Target, the bacterial quinol monooxygenase YgiN: MTQLALIIRHQTRPGQRDQVRKVWETHLAPAVDGNPGHLAYFYCFDDTDPDAISAFQVYDSAESSQQFLQTAAYAAYLRDVEPLLTGPPQVTPLTPVWSKRPTASGDRVDVV

Starting nanobody (VHH), numbered sequentially along the chain: QLQLVESGGGLVQPGGSLRLSCEASGFTFNPSTVYWYRQAPGKQRELVAFIITEVITYYADSVKGRFTISRDNAKNTVYLQMNSLRPEDTAIYYCVTPVKVGGKNYNYWGKGTPVTVSS

A model of the two together, with the target as the first chain:
């Protein structure tokens, strides 16, 4: 019931940001898209650092985040992405305390 | 000055247990993510486990069910409890955490603690 947000920052090896995106799209994009426990996900290039990526995501609970980390898709992502990064990603856990209401649409992913 | 110090490694028989510790000084782990990596001689470094909060954890398939990561924020320490140890767990074990110092992000690595699983 308490939502969990994460900001995850990856520092890629020089020139590898597009390849890191491809690895993410191969393994995680479909798993995130099919995961009802993910309420939101934004995969972003950092406009001030050409070798950095920030992903902002919201889970419906900490338990959902734990379950996502146990998936084969997550393990495959970590295996393939690690050689392209300078080190482990920086993870900042956050508690959402307000969010904009979604406009009227069919499938909403942000629920507060 | 920022430091990570691993301890608790040693020689153990197959099937035995060890508890590794990673203690930080000069900064506070909480809520930083802490990773354990290991590197066996002649092999690439591999991720073993990480912990984001006191309850959000990840384990590599090779150690799942045998290893447990935990943290004690009052002691500024992260632990890796290693049970049912096998010879293939023989490696130098490193803890690492990304931290922000003076607005810059760094990956701080410990010196490593050796673990040998042998009869």
């Amino acid at each position: 019931m308490t939502q969990l947000a994460l900001i995850i920052r990856h520092q890629t090896r020089p020139g590898q940001r597009d390849q890191v995106r491809k690895v993410w799209e191969t393994h995680l994009a479909p798993a995130v898209d099919g995961n009802p426990g993910h309420l939101a996900y934004f995969y972003c290039f950092d406009d001030t650092d050409p070798d950095a990526i920030s992903a902002f995501q919201v889970y419906d609970s900490a338990e959902s985040s734990q379950q996502f980390l146990q998936t084969a898709a997550y393990a495959a992502y970590l295996r393939d992405v690690e050689p392209l990064l300078t080190g482990p990603p920086q993870v900042t856990p956050l508690t959402p305390v307000w969010s904009k209401r979604p406009t009227a649409s069919g499938d909403r992913v942000d629920v507060v | 000055q920022l430091q990570l110090v691993e301890s608790g490694g040693g020689l153990v028989q197959p099937g035995g247990s060890l508890r590794l510790s990673c203690e930080a000084s000069g900064f506070t782990f909480n809520p930083s993510t802490v990773y354990w990596y290991r590197q066996a001689p002649g092999k690439q470094r591999e991720l073993v486990a990480f912990i984001i909060t006191e309850v959000i954890t990840y384990y590599a398939d090779s150690v799942k069910g045998r290893f447990t990561i935990s943290r004690d924020n009052a002691k500024n320490t992260v632990y890796l409890q290693m049970n049912s140890l096998r010879p293939e767990d023989t490696a130098i074990y490193y803890c690492v955490t990304p931290v922000k110092v003076g607005g810059k992000n760094y990956n701080y690595w410990g010196k490593g603690t050796p673990v040998t699983v042998s009869s």

All complexes were modelled, so both the structures and the binding outcomes are predictions rather than measurements.

Round 1 introduced I52W+I56D+Y58L into CDR2 of the starting design, the initial reference. Binder I52 had packed against target V91 and binder Y58 against target Y74 and L78, while I56 grazed target L4, A62, S65, Q66 and L69. Predicted affinity was much lower, and the mutations were dropped. The model found no reliable pose, so new contacts could not be read, and no single mutation could be blamed.

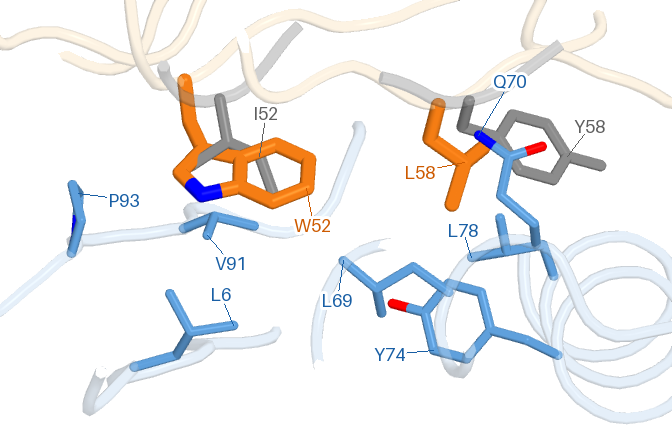
Binder Y58L and I52W, with old side chains in gray, new ones in orange, and target L6, L69, Q70, Y74, L78, V91 and P93 in blue. Dashes in these pictures mark polar contacts in a single prediction; the description keeps to bonds found in a majority of the models.

Round 2 tested T33I in CDR1, where threonine rested on target V91. The modelled interaction got stronger, and this variant became the reference. I33 kept that contact, probably giving the valine a better nonpolar partner. Nearby, binder S32 gained a hydrogen bond to the backbone of target V91 and replaced binder P31 against target P93.

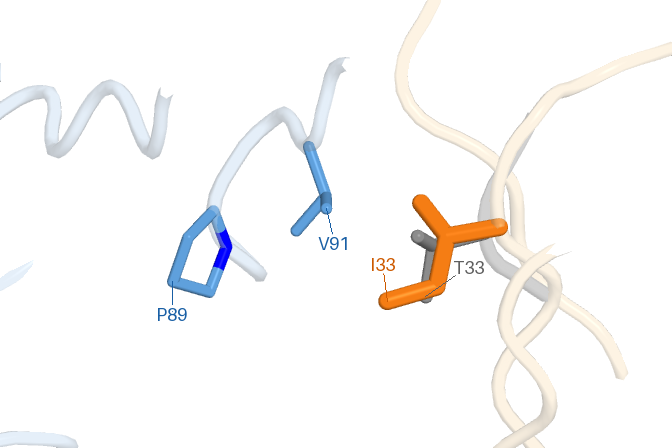
Binder T33I beside target P89 and V91.

In round 3, I33L exchanged the isoleucine on target V91 for its isomer. By the model, the variant was far less likely to bind, and I33 stayed. No dependable pose emerged. Threonine and isoleucine both branch at the β-carbon, whereas leucine branches one carbon further out, so shape may matter here as well as hydrophobicity.

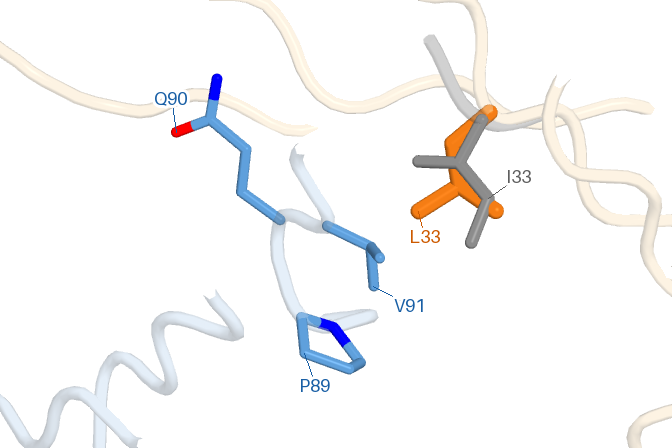
Binder I33L with target P89, Q90 and V91.

Round 4 made N105F in CDR3, at an asparagine that only brushed target R9 and Q90. The mutation was predicted to be neutral and was not kept. The phenyl ring lay against target Q90, but covering this polar side chain apparently added little.

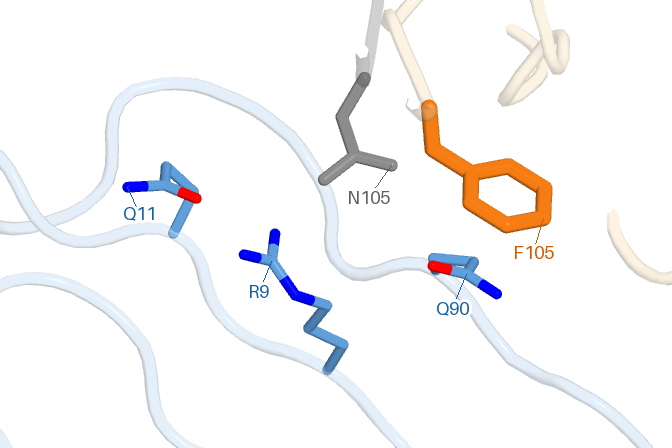
Binder N105F near target R9, Q11 and Q90.

Round 5 combined F50R+V55H+Y58K in CDR2. Binder F50 and Y58 both sat against target L69 and Y74, with Y58 also reaching target L78, while V55 skimmed target A62 and Q66. The modelled interaction became much weaker, and the reference stood. The binder could not be placed with confidence. Putting two positive charges where aromatic rings had covered a hydrophobic helical surface was a plausible cause, although the mutations were not separated.

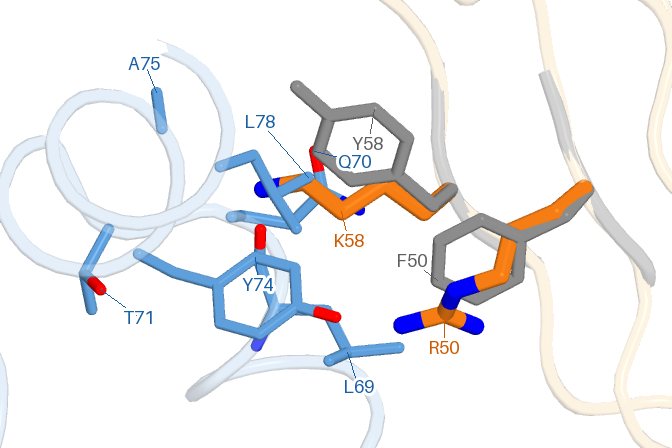
Binder Y58K and F50R, laid onto the reference pose, with target L69, Q70, T71, Y74, A75 and L78.

Round 6 examined I33V+V55I+N105W. Binder I33 contacted target V91, V55 lay at the edge of target A62 and Q66, and N105 lightly touched target R9 and Q90. Predicted affinity was about the same, and none of the three was retained. V33 still met target V91, I55 remained peripheral, and W105 leaned on target R9 and Q90. Tolerance of valine fitted a preference for β-branching at position 33, though opposing effects could have cancelled.

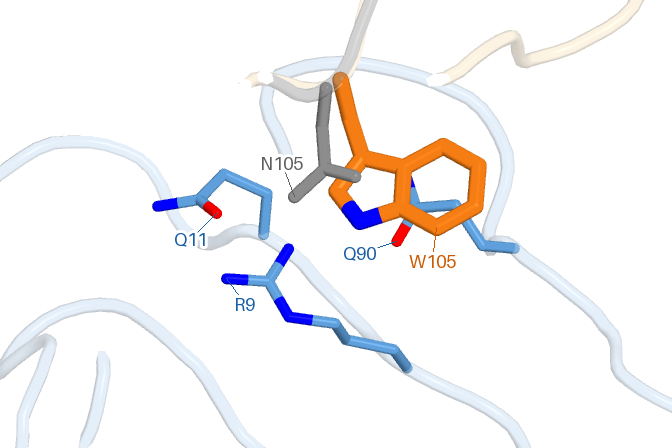
Binder N105W with target R9, Q11 and Q90.

In round 7, Y58V removed the ring that lay on target L69, Y74 and L78. The variant was about as likely to bind, by the model, so the reference was unchanged. V58 contacted target L69 and Q70, binder I56 settled against target Q66, and the backbone of binder Y59 hydrogen-bonded to target Q70. These gains may have offset the loss of the ring and of a hydrogen bond from binder T57 to target Q66.

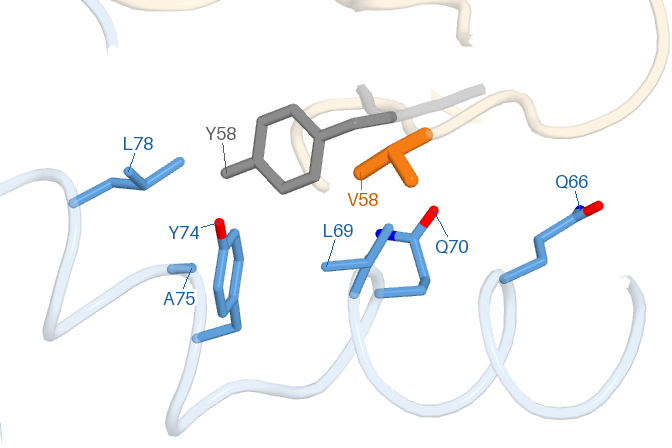
Binder Y58V among target Q66, L69, Q70, Y74, A75 and L78.

Round 8 applied P98L to a CDR3 proline resting against target Q90. This was predicted to be deleterious, and proline was retained. Leucine still reached target Q90, but binder S32 lost its packing with target P93. The rigid proline may have held the loop in a shape that suited the neighbouring contacts.

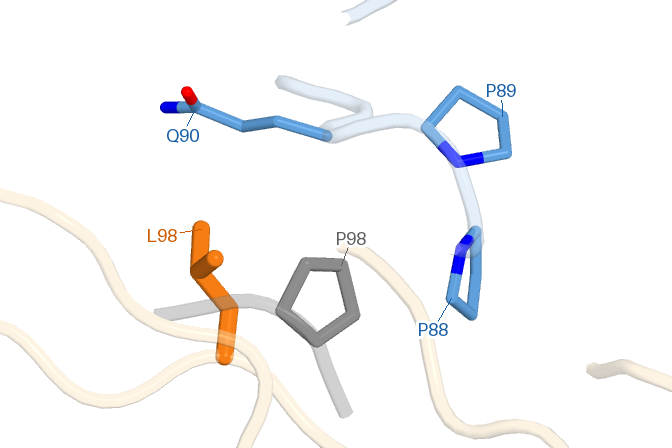
Binder P98L beside target P88, P89 and Q90.

Round 9 tested V99I at the next binder residue, which made only glancing contact with target Q90. The modelled interaction was essentially unchanged, and valine stayed. Isoleucine was just as marginal, so its extra carbon probably found nothing to pack against.

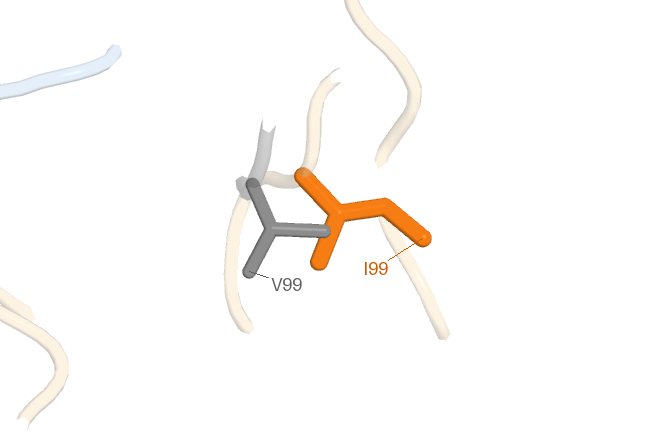
Binder V99I, with no target residue close enough to be drawn.

Round 10 introduced Y35S in CDR1. The tyrosine lay against target P88 and P89 and hydrogen-bonded to the backbone of P89. Predicted affinity was far lower, and the mutation was discarded. Serine kept only a faint contact with target P88, and binder I52 came away from target P93. Although it has a hydroxyl, serine was presumably too short to reach the backbone or cover the prolines.

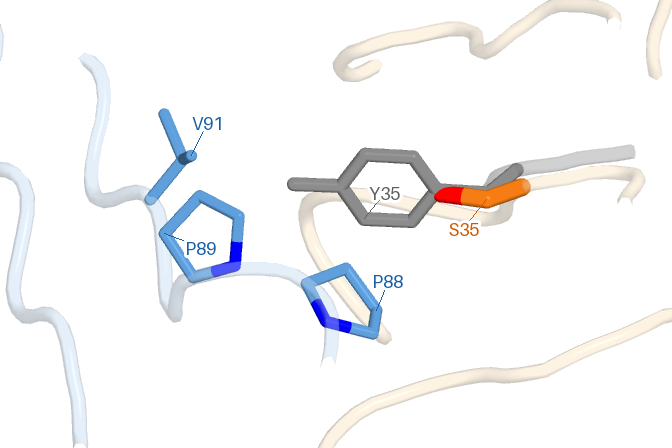
Binder Y35S with target P88, P89 and V91.

In round 11, Y58R replaced the tyrosine covering target L69, Y74 and L78. The change was predicted to be neutral and was not adopted. Arginine stretched along target L69, Q70, Y74, A75 and L78 and hydrogen-bonded to the L69 backbone. Its long aliphatic stem probably stood in for the ring, while the cost of partly burying a charge may have cancelled any gain.

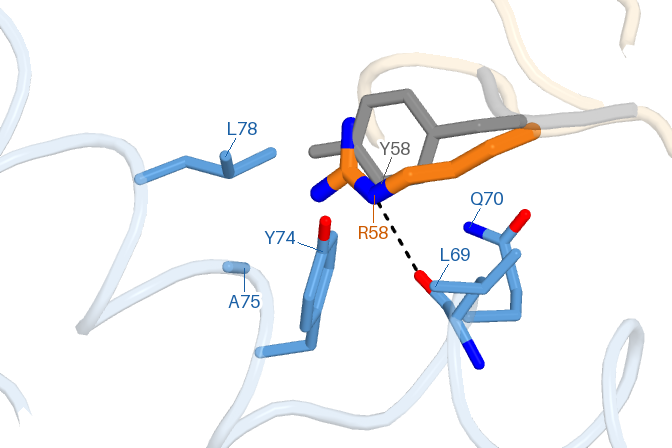
Binder Y58R alongside target L69, Q70, Y74, A75 and L78.

Round 12 combined S32F+Y58E+K100T, one mutation in each CDR. Binder S32 hydrogen-bonded to the backbone of target V91 and touched target P93, Y58 covered target L69, Y74 and L78, and K100 had no persistent partner. By the model, binding became much less likely, and the reference was kept. No trustworthy pose was obtained. Crowding at position 32 or a carboxylate on the hydrophobic patch could have been responsible, but neither was tested alone.

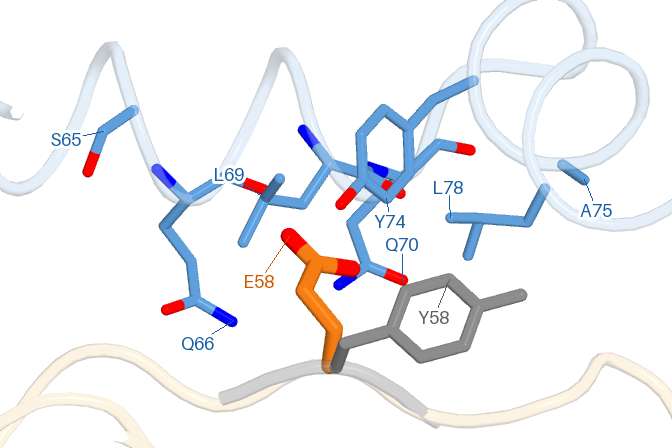
Binder Y58E, laid onto the reference pose, with target S65, Q66, L69, Q70, Y74, A75 and L78.

Round 13 introduced I52Y+I56N+N107H. Binder I52 had contacted target V91 and P93, I56 target L4, and N107, in CDR3, target P88. Predicted affinity was higher, and all three joined T33I in the reference. Y52 packed against target L6, L69 and V91 and hydrogen-bonded to target S65. N56 formed hydrogen bonds with target Q66 and the backbone of target A62, while H107 lay on target G87 and P88 and bonded to the P88 backbone. Binder S32 lost its contact with target P93. The added hydrogen bonds and packing probably helped, but this round could not apportion the gain.

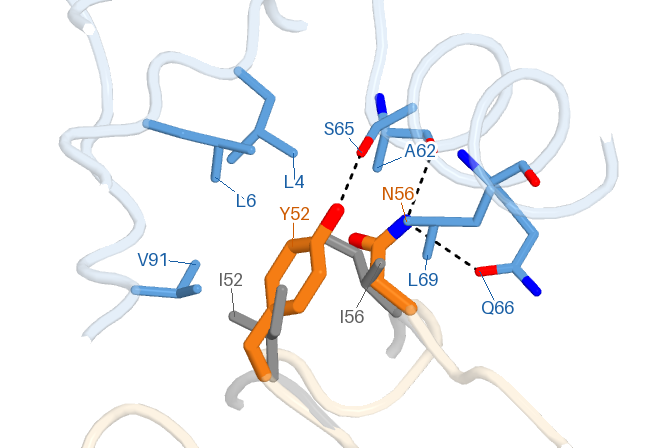
Binder I52Y and I56N with target L4, L6, A62, S65, Q66, L69 and V91.

Round 14 made N105L, at an asparagine that now hydrogen-bonded to target Q11. The mutation was predicted to be beneficial and entered the reference. Leucine nestled against target R9, Q11 and Q90, and the backbone of binder G103 gained a hydrogen bond to target R9. Leucine may have fitted the aliphatic stems of these polar residues better than the rings tried earlier, although those were tested in a different background.

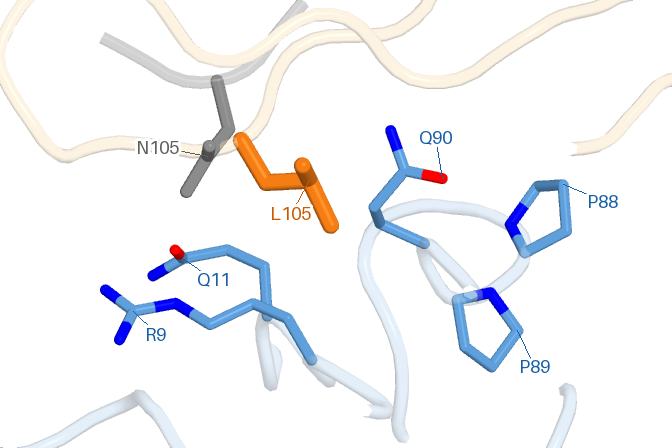
Binder N105L with target R9, Q11, P88, P89 and Q90.

In round 15, H107N restored the original residue in place of the histidine that touched target G87 and P88 and bonded to the P88 backbone. The modelled interaction weakened, so histidine stayed. Asparagine preserved the packing but not the hydrogen bond. This isolated a contribution from H107, most likely through that bond.

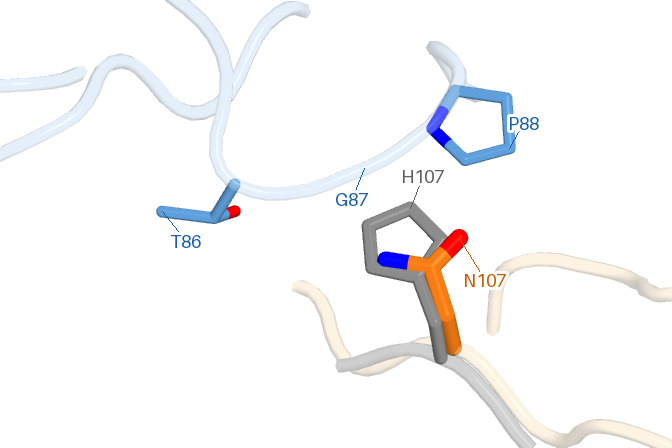
Binder H107N beside target T86, G87 and P88.

Round 16 tested S32N in CDR1, where serine hydrogen-bonded to target Q90 and the backbone of target V91. The variant was less likely to bind, by the model, and was set aside. Asparagine only grazed target Q90, V91 and T92. Binder P31 regained target P93 and binder I33 made a backbone hydrogen bond with target V91, but bonds from binder T57 to target Q66 and from the binder P98 backbone to target Q90 were lost. The longer side chain probably could not fit where serine had, shifting the interface.

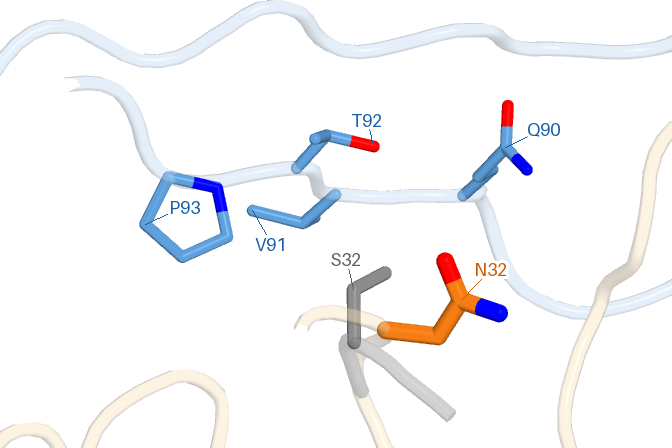
Binder S32N along target Q90, V91, T92 and P93.

Round 17 examined Y58I, with the tyrosine now resting on target Y74 and L78. Predicted affinity was lower, and tyrosine was kept. Isoleucine contacted target L69 and Y74 but not L78, and binder F50 lost its contact with target L69. Since valine had been neutral in round 7, ring loss alone did not explain the result; the altered CDR2 may have left less room to compensate.

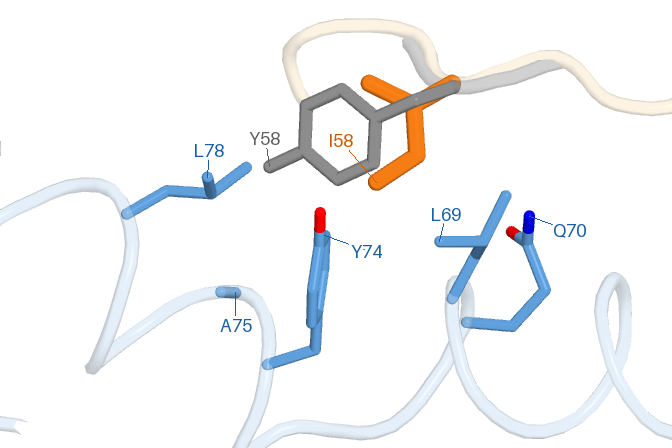
Binder Y58I with target L69, Q70, Y74, A75 and L78.

The best design overall was that of round 14, carrying T33I+I52Y+I56N+N105L+N107H. Its predicted affinity was much higher than that of the starting nanobody, and its interface was modelled with confidence.

Final sequence: QLQLVESGGGLVQPGGSLRLSCEASGFTFNPSIVYWYRQAPGKQRELVAFIYTEVNTYYADSVKGRFTISRDNAKNTVYLQMNSLRPEDTAIYYCVTPVKVGGKLYHYWGKGTPVTVSS

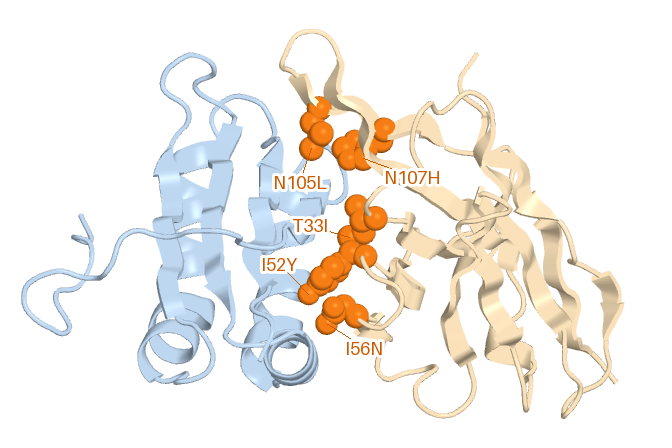
The whole final complex, with the target in pale blue, the binder in pale orange, and side chains that differ from the start as orange spheres.

Taken together, the predictions favored a binder that followed target residues G87 to P93 closely, covering their side chains and hydrogen-bonding to their backbone. On the binder, this meant a small serine at 32, a β-branched hydrophobic residue at 33, tyrosine at 35, proline at 98 and histidine at 107, with leucine at 105 against target R9, Q11 and Q90. On the helical surface, the best model placed binder F50 and Y58 over target L69, Y74 and L78, and used binder Y52, N56 and T57 for hydrogen bonds to target A62, S65 and Q66, although Y52 and N56 were never tested singly.

Binder position 58 tolerated valine or arginine in an earlier background, but nothing tried there surpassed tyrosine, and extra bulk at the marginal positions 55 and 99 brought no evident gain. The predictions argued against leucine at 33 or 98, serine at 35, asparagine at 32 or 107, isoleucine at 58, and combinations that put charge into CDR2 while stripping aromatic rings from the hydrophobic patch.